User: The target is Trypanosoma actin-related protein 2/3 complex subunit 5.

Target sequence: MSRMAPLLDKVENIPFPNLTFPHIRNIASELVTMGASDADIERELTSLTSQQQDTLMKVLYCCLEHDSKSSSTYFRWHAKLYALVGPGSITRVLTEKKV

Starting minibinder: SIEEKREFLKKIAEVLKKYSDEAAERFEESVDESSDEDVENIVITIKSLKEQSKEFSKGANVKILKAIFRAFKGELDLSEEELEELLELILDLA

Co-folded model of the target and the binder:
């Protein structure tokens, strides 16, 4: 089962403009330590719901902003997520309003 | 091709010179140090913003742009207005 799904559920309701690194620290840790092959990443991503995939999209941007030392990992996950979900997911992240 | 993707990133460095020679130099050095796989993934990330266009939340677009440039070993010390302008120039390249 997805190791990230329950972590993503906890931050799903935080709009992208409000999202900060403390909110997503545990997800960032999972992305970095997973040591996943391309097949493992693709399998993990396909196990997520559409809502969880959108949440991961905004989380990845937050991770890039605050943990640049692991940026290669975050770019790799982003490229595969984008291939799976397409530009509509980014549109939904970008239109989230600050609360 | 990978050569075209590296050239695209170097054109972004040229746009950065409008705001800071130092930032452009750091960005170009980071591109030169990046593996082909990293360059491909970074180009995908930058170009993925093209489909969203600048009509959507400018603050969120700037946050993503900052994240991309921070990944290249440096934060841009630009105003929000300068970052919005930079975003528009970069998307015109894409």
């Amino acid at each position: 089962m997805s190791r990230m799904a329950p972590l993503l559920d906890k931050v799903e309701n935080i709009p992208f403009p409000n999202l900060t690194f403390p909110h997503i620290r545990n997800i960032a840790s999972e992305l970095v330590t997973m040591g996943a092959s391309d097949a493992d990443i693709e399998r993990e991503l396909t196990s997520l719901t559409s809502q969880q995939q959108d949440t991961l999209m905004k989380v990845l941007y937050c991770c890039l902003e605050h943990d640049s030392k692991s940026s290669s990992t975050y770019f790799r996950w982003h490229a595969k997520l984008y291939a799976l979900v397409g530009p509509g997911s980014i549109t939904r992240v970008l239109t989230e309003k600050k609360v | 091709s990978i050569e075209e993707k590296r050239e695209f990133l170097k054109k972004i460095a040229e746009v950065l010179k409008k705001y800071s020679d130092e930032a452009a130099e750091r960005f170009e050095e980071s591109v030169d140090e990046s593996s082909d796989e990293d360059v491909e993934n970074i180009v995908i990330t930058i170009k993925s913003l093209k489909e969203q266009s600048k009509e959507f939340s400018k603050g969120a677009n700037v946050k993503i742009l900052k994240a991309i440039f921070r990944a290249f070993k440096g934060e841009l010390d630009l105003s929000e207005e300068e970052l919005e302008e930079l975003l528009e120039l970069i998307l015109d390249l894409a």

All structures and binding effects here are computed predictions, not laboratory measurements.

Does R26K/I44T/R70V give this binder better affinity than the starting design has?

Model: No, predicted affinity is poorer, so the starting design remains the current lead. On the binder's fourth helix, V70 still touches target E65 but cannot make arginine's hydrogen bond to its backbone. Binder K63 also loses its salt bridge to E65. These losses may outweigh T44's added contact with target Y82. Binder position 26 makes no lasting contact either way.

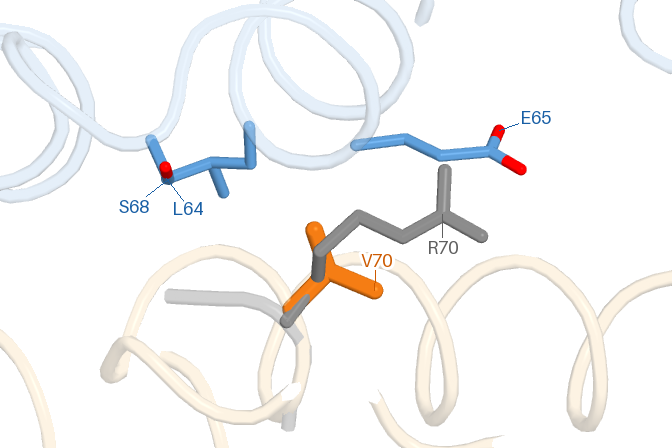
R70V near target L64, E65 and S68, with the old side chain gray, the new one orange and target residues blue. In every panel, a dashed line is a polar contact in that particular model; the text goes by what most predictions agree on, which may be fewer bonds.

User: Tell me whether T45V affects binding.

Model: It seems to: predicted binding weakens. Valine keeps this third-helix position against target F75 and H78, but lacks the hydroxyl that hydrogen-bonds to H78. Since the two side chains are similar in size, that polar group probably matters.

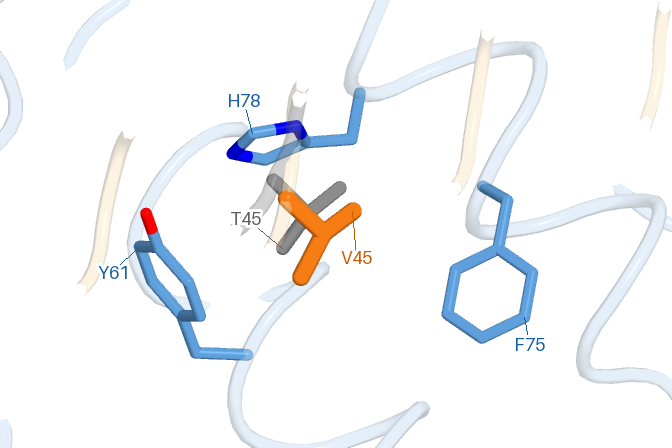
T45V with target Y61, F75 and H78.

User: Say whether D38T/I42L/L49Y raises binding.

Model: It doesn't; it sharply lowers predicted binding. Binder T38 only grazes target S72, where aspartate makes a hydrogen bond. L42 keeps the contact with target F75, and Y49, like the leucine, finds no steady partner. Binder Q52 and A60 also leave target L94, so the damage may be spread across the interface.

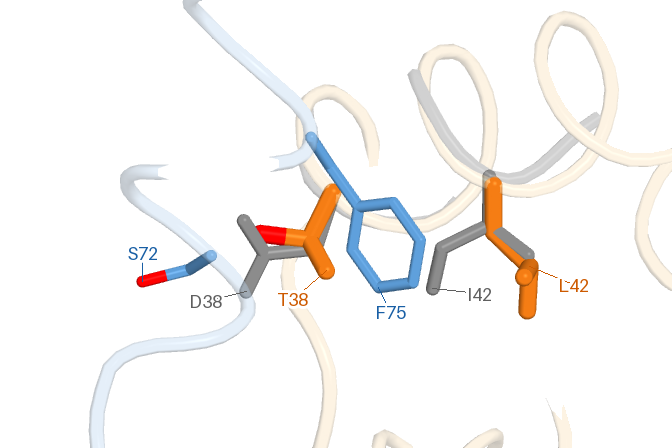
I42L and D38T with target S72 and F75.

User: Would the I42N/E51D/A67L/R70K variant outcompete the current lead?

Model: No, it is predicted to lose badly, and no reliable bound arrangement emerges. In the lead, binder I42 rests on target F75, E51 on P87 and A67 on L64 and E65, while R70 bonds to E65's backbone. Polar asparagine may suit the aromatic ring poorly, and leucine may crowd alanine's space, but neither effect is isolated.

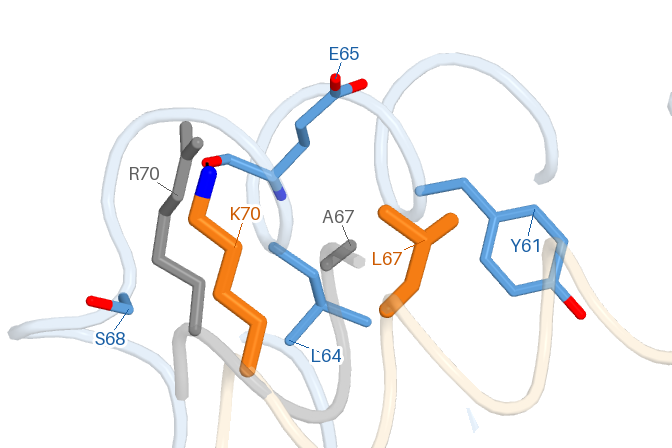
R70K and A67L with target Y61, L64, E65 and S68.

User: Is A60E/K63F/I68L a gain or a loss?

Model: Seemingly a large loss, with the modelled placement too uncertain to show new contacts. A60E puts a charge where the binder meets the target's hydrophobic F16 and L94, and K63F removes the charge that pairs with target E65. Either could be costly. The original binder I68 only brushes target F75.

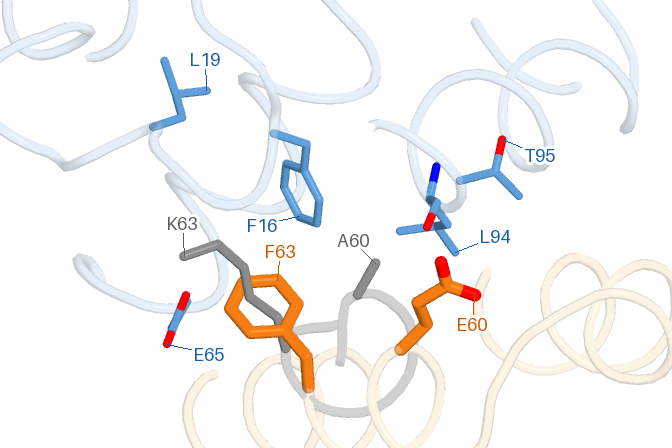
K63F and A60E with target F16, L19, E65, L94 and T95.

User: Does Q52R/F56L/A67Q give better affinity than the current lead has?

Model: No, computed affinity is poorer. In the binder's loop, Q52 hydrogen-bonds to target T91 and the backbone of P87; arginine touches both but bonds to neither. L56 settles against target T91 and L94, and Q67 gains a hydrogen bond to target E65, yet binder K63 loses its salt bridge there. The new contacts apparently fail to compensate.

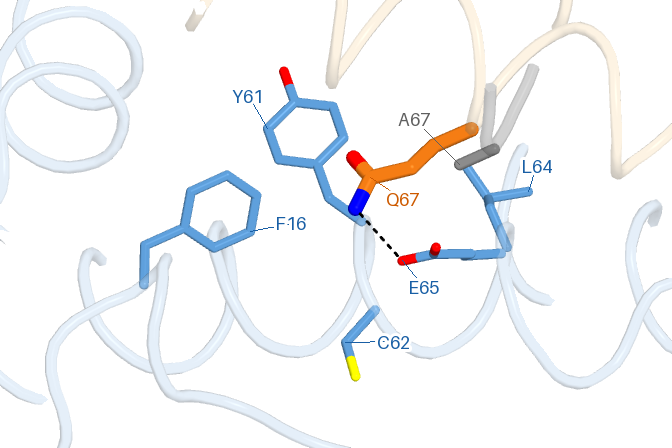
A67Q with target F16, Y61, C62, L64 and E65.

User: Tell me whether S48M/Q52Y/F56T/K63Q affects binding.

Model: It seems to: predicted binding weakens greatly, leaving no trustworthy model of the complex. Larger side chains replace binder S48, beside target Y82, and Q52, beside target P87 and T91. Neutral Q63 cannot form the salt bridge with target E65, while F56T alters only a faint contact. Crowding and lost polar pairing are both possible causes.

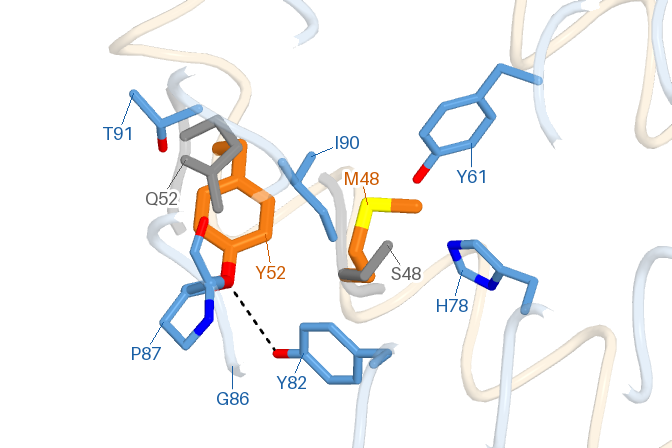
Q52Y and S48M with target Y61, H78, Y82, G86, P87, I90 and T91.

User: Say whether N61L/A67R/I68W raises binding.

Model: It doesn't; computed binding falls steeply, and the binder has no dependable placement. Its original N61 and I68 only skim target L94 and F75, while A67 lies against target L64 and E65. Arginine and tryptophan add considerable bulk, which may keep the fourth helix from seating.

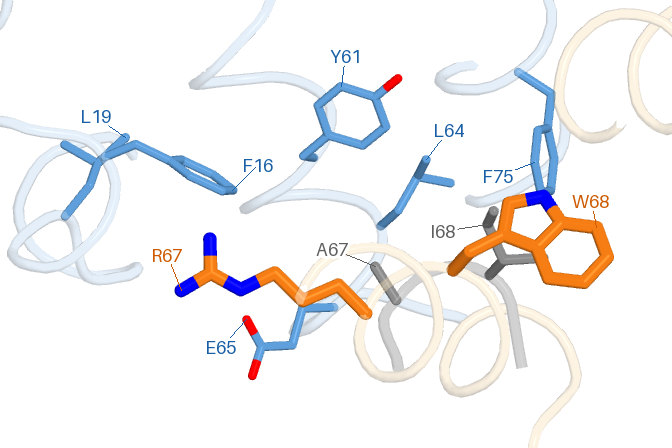
A67R and I68W with target F16, L19, Y61, L64, E65 and F75.

User: Would the E55Y variant outcompete the current lead?

Model: Plausibly not; the predictions have them evenly matched, so the lead stays. The loop glutamate has no steady partner, and tyrosine only grazes target V93, probably burying little of its ring. Binder Q52 gains a hydrogen bond to target Y61, but it and A60 lose contact with target L94.

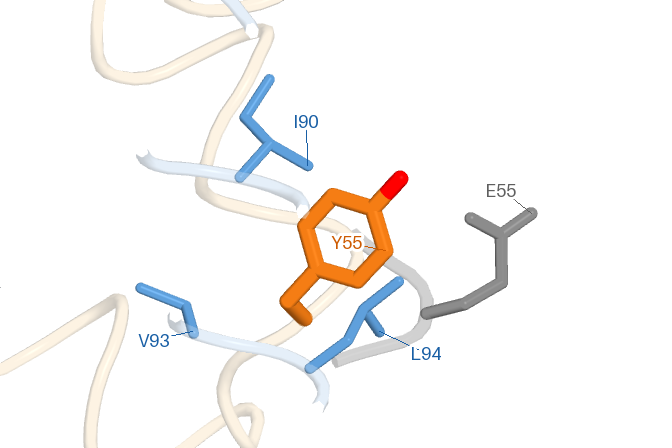
E55Y with target I90, V93 and L94, with the old binder overlaid on the new pose.

User: Is D38N/L49I/K63E/A67S a gain or a loss?

Model: Seemingly a heavy loss, with no clear bound position predicted. K63E puts a negative charge near target E65, plausibly turning attraction into repulsion. D38N alters the partner of target S72, and A67S adds polarity beside target L64, so either may contribute. Binder L49 has no steady contact to lose.

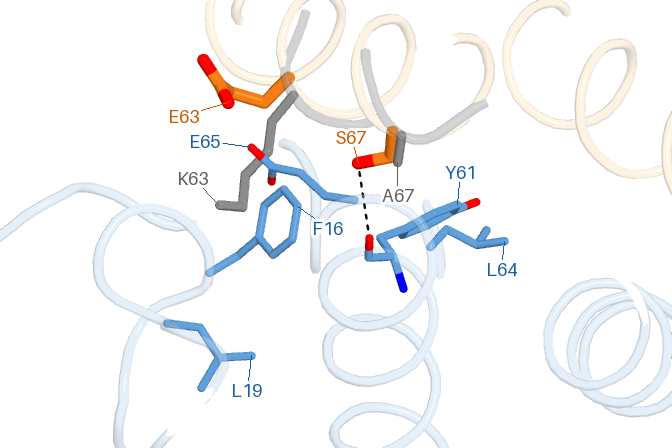
A67S and K63E with target F16, L19, Y61, L64 and E65.

User: Does D38S/E51Q/F56M/K63I improve on the current lead's affinity?

Model: No, predicted affinity is poorer. Binder I63 still touches target E65, but without lysine's salt bridge or its contact with target F16. S38 loses the hydrogen bond to target S72. Q51 stays on target P87 and M56 meets target T95, apparently too little to offset the missing polar interactions.

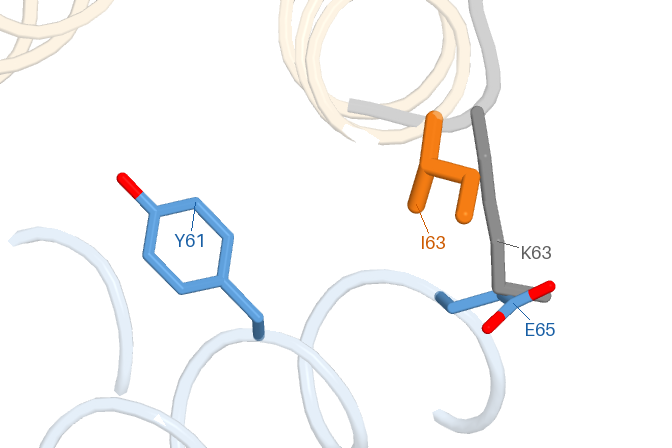
K63I with target Y61 and E65, with the old binder overlaid on the new pose.

User: Tell me whether T45S/S48V/N61V/R70F affects binding.

Model: It seems to: predicted binding improves greatly, and this variant becomes the current lead. The binder shifts, and position 45 trades its hydrogen bond to target H78 for one to target Y61. V48 meets target I90, a good hydrophobic match, where serine lay against Y82. F70 rests on target E65 without arginine's hydrogen bond, and V61 still only brushes target L94.

Binder E37 also loses its salt bridge with target R76 but escapes the like charge of target D38, and binder N41 bonds to the backbone of target F75. The new seating may explain the gain, though no single replacement can be credited.

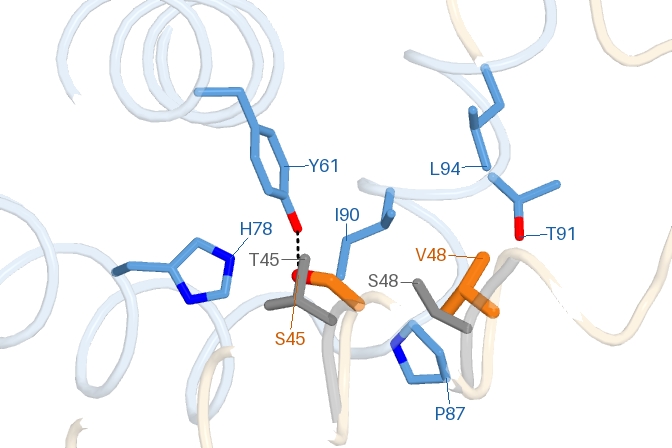
S48V and T45S with target Y61, H78, P87, I90, T91 and L94, with the old binder overlaid on the new pose.

User: Say whether D38E/F72Y/E75Q raises binding.

Model: It doesn't; it lowers predicted binding by a wide margin. Binder F72 lies against target F75, a contact tyrosine fails to keep, perhaps because its hydroxyl suits the spot poorly. E38 still reaches that ring, and binder position 75 stays out of steady contact. Binder S45 and F56 also lose packing against target Y61 and T91, respectively.

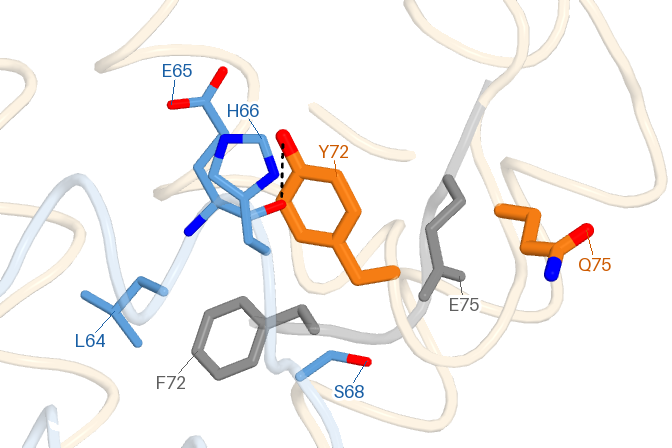
F72Y and E75Q with target L64, E65, H66 and S68, with the old binder overlaid on the new pose.

User: Would the N41L/V48L/A60L/A67L variant outcompete the current lead?

Model: No, it is expected to lose by far, and it docks differently. Binder N41 hydrogen-bonds to target H78 and the backbones of F75 and A79. Leucine's side chain cannot, and it ends up by target P87 and G88. L48 moves from target I90 to L94, L60 from L94 toward E65, and L67 reaches F75 and H78. Added bulk and lost hydrogen bonds probably undo the fit together.

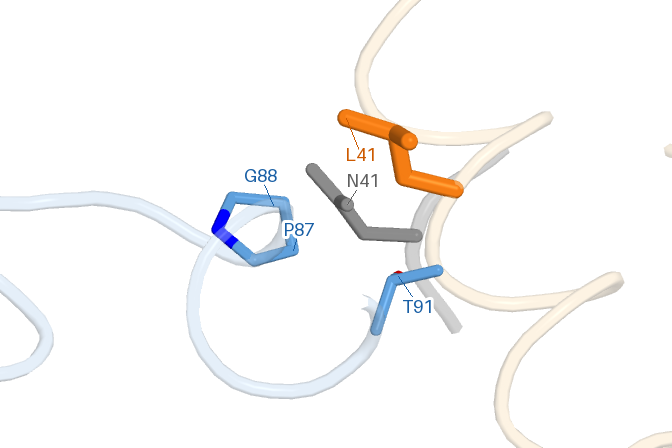
N41L with target P87, G88 and T91, with the old binder overlaid on the new pose.

User: Is S45T a gain or a loss?

Model: Seemingly a gain in predicted binding, making this the current lead. Restoring threonine keeps the hydrogen bond and packing with target Y61, and its extra methyl may fill the space better. Binder V48 adds contact with target P87, and K63 with L19 and C62, although N41 loses its bond to target A79. The earlier large gain evidently does not require serine here.

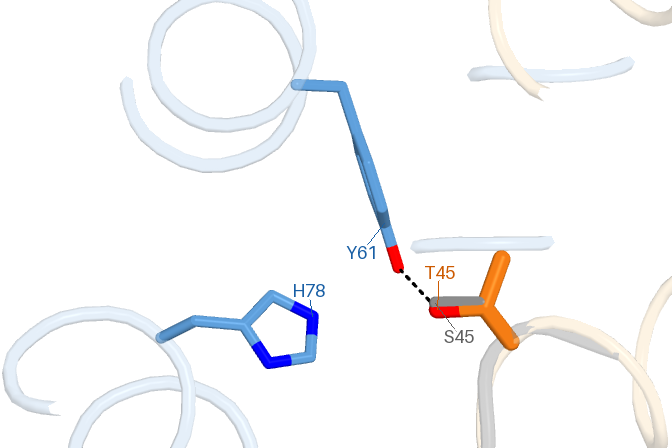
S45T with target Y61 and H78.

User: Does R26K/I42V/G74V give better affinity than the current lead has?

Model: Yes, predicted affinity is better, and this becomes the current lead. The smaller V42 keeps isoleucine's contact with target F75, while binder positions 26 and 74 have no lasting contact before or after. Elsewhere, binder E55 gains a backbone hydrogen bond to target K97, A67 regains L64 and F70 reaches H66, while K63 gives up its packing on L19 and C62. The replaced residues' own contacts don't explain the improvement.

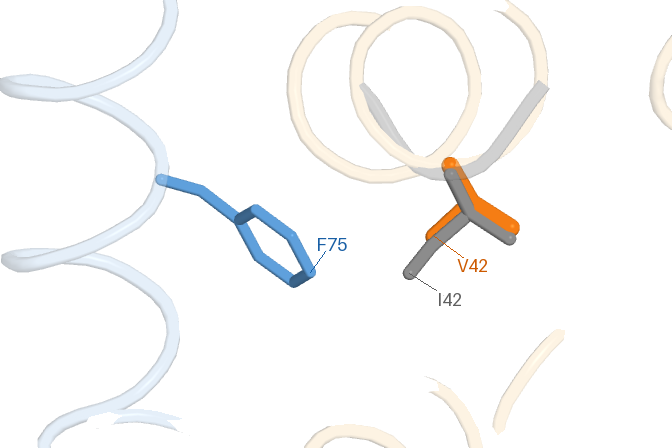
I42V with target F75.

User: Which design is best overall, and what does this target want?

Model: The current lead is best. It carries R26K/I42V/S48V/N61V/R70F/G74V and is predicted to bind far better than the starting design, with a confidently modelled interface.

Final sequence: SIEEKREFLKKIAEVLKKYSDEAAEKFEESVDESSDEDVENVVITIKVLKEQSKEFSKGAVVKILKAIFFAFKVELDLSEEELEELLELILDLA

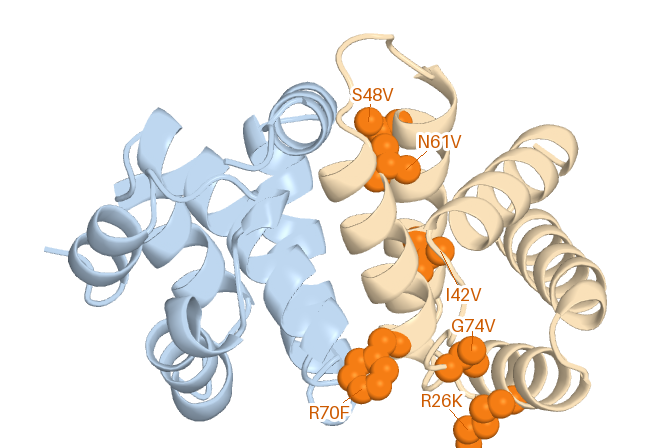
The whole final complex, with the target pale blue, the binder pale orange and side chains that differ from the start as orange spheres.

The predictions favor hydrophobic packing held in register by polar contacts. On the binder's third helix, they favor D38 bonding to target S72, N41 to H78 and the F75 backbone, and T45 to Y61. Position 45 has the most direct evidence: threonine beats valine in the original pose and serine in the shifted one. Compact hydrophobic residues suit position 42, against target F75, and position 48, against P87, I90 and T91.

In the binder's loop, F56 covers target T91 and L94, and S57 bonds to the backbone of L94 and E96. On the fourth helix, the predictions favor small A60 and A67 and hydrophobic I64 against the target surface of F16, Y61, L64 and L94. They also favor positive K63 opposite target E65, F70 along target E65 to S68, and F72 against target F75.

They disfavor losing the hydroxyl at binder position 45. Variants that remove the charge at 63, enlarge 60 or 67, or replace D38, N41 or F72 also fare worse, though always alongside other replacements, so those cautions are less certain.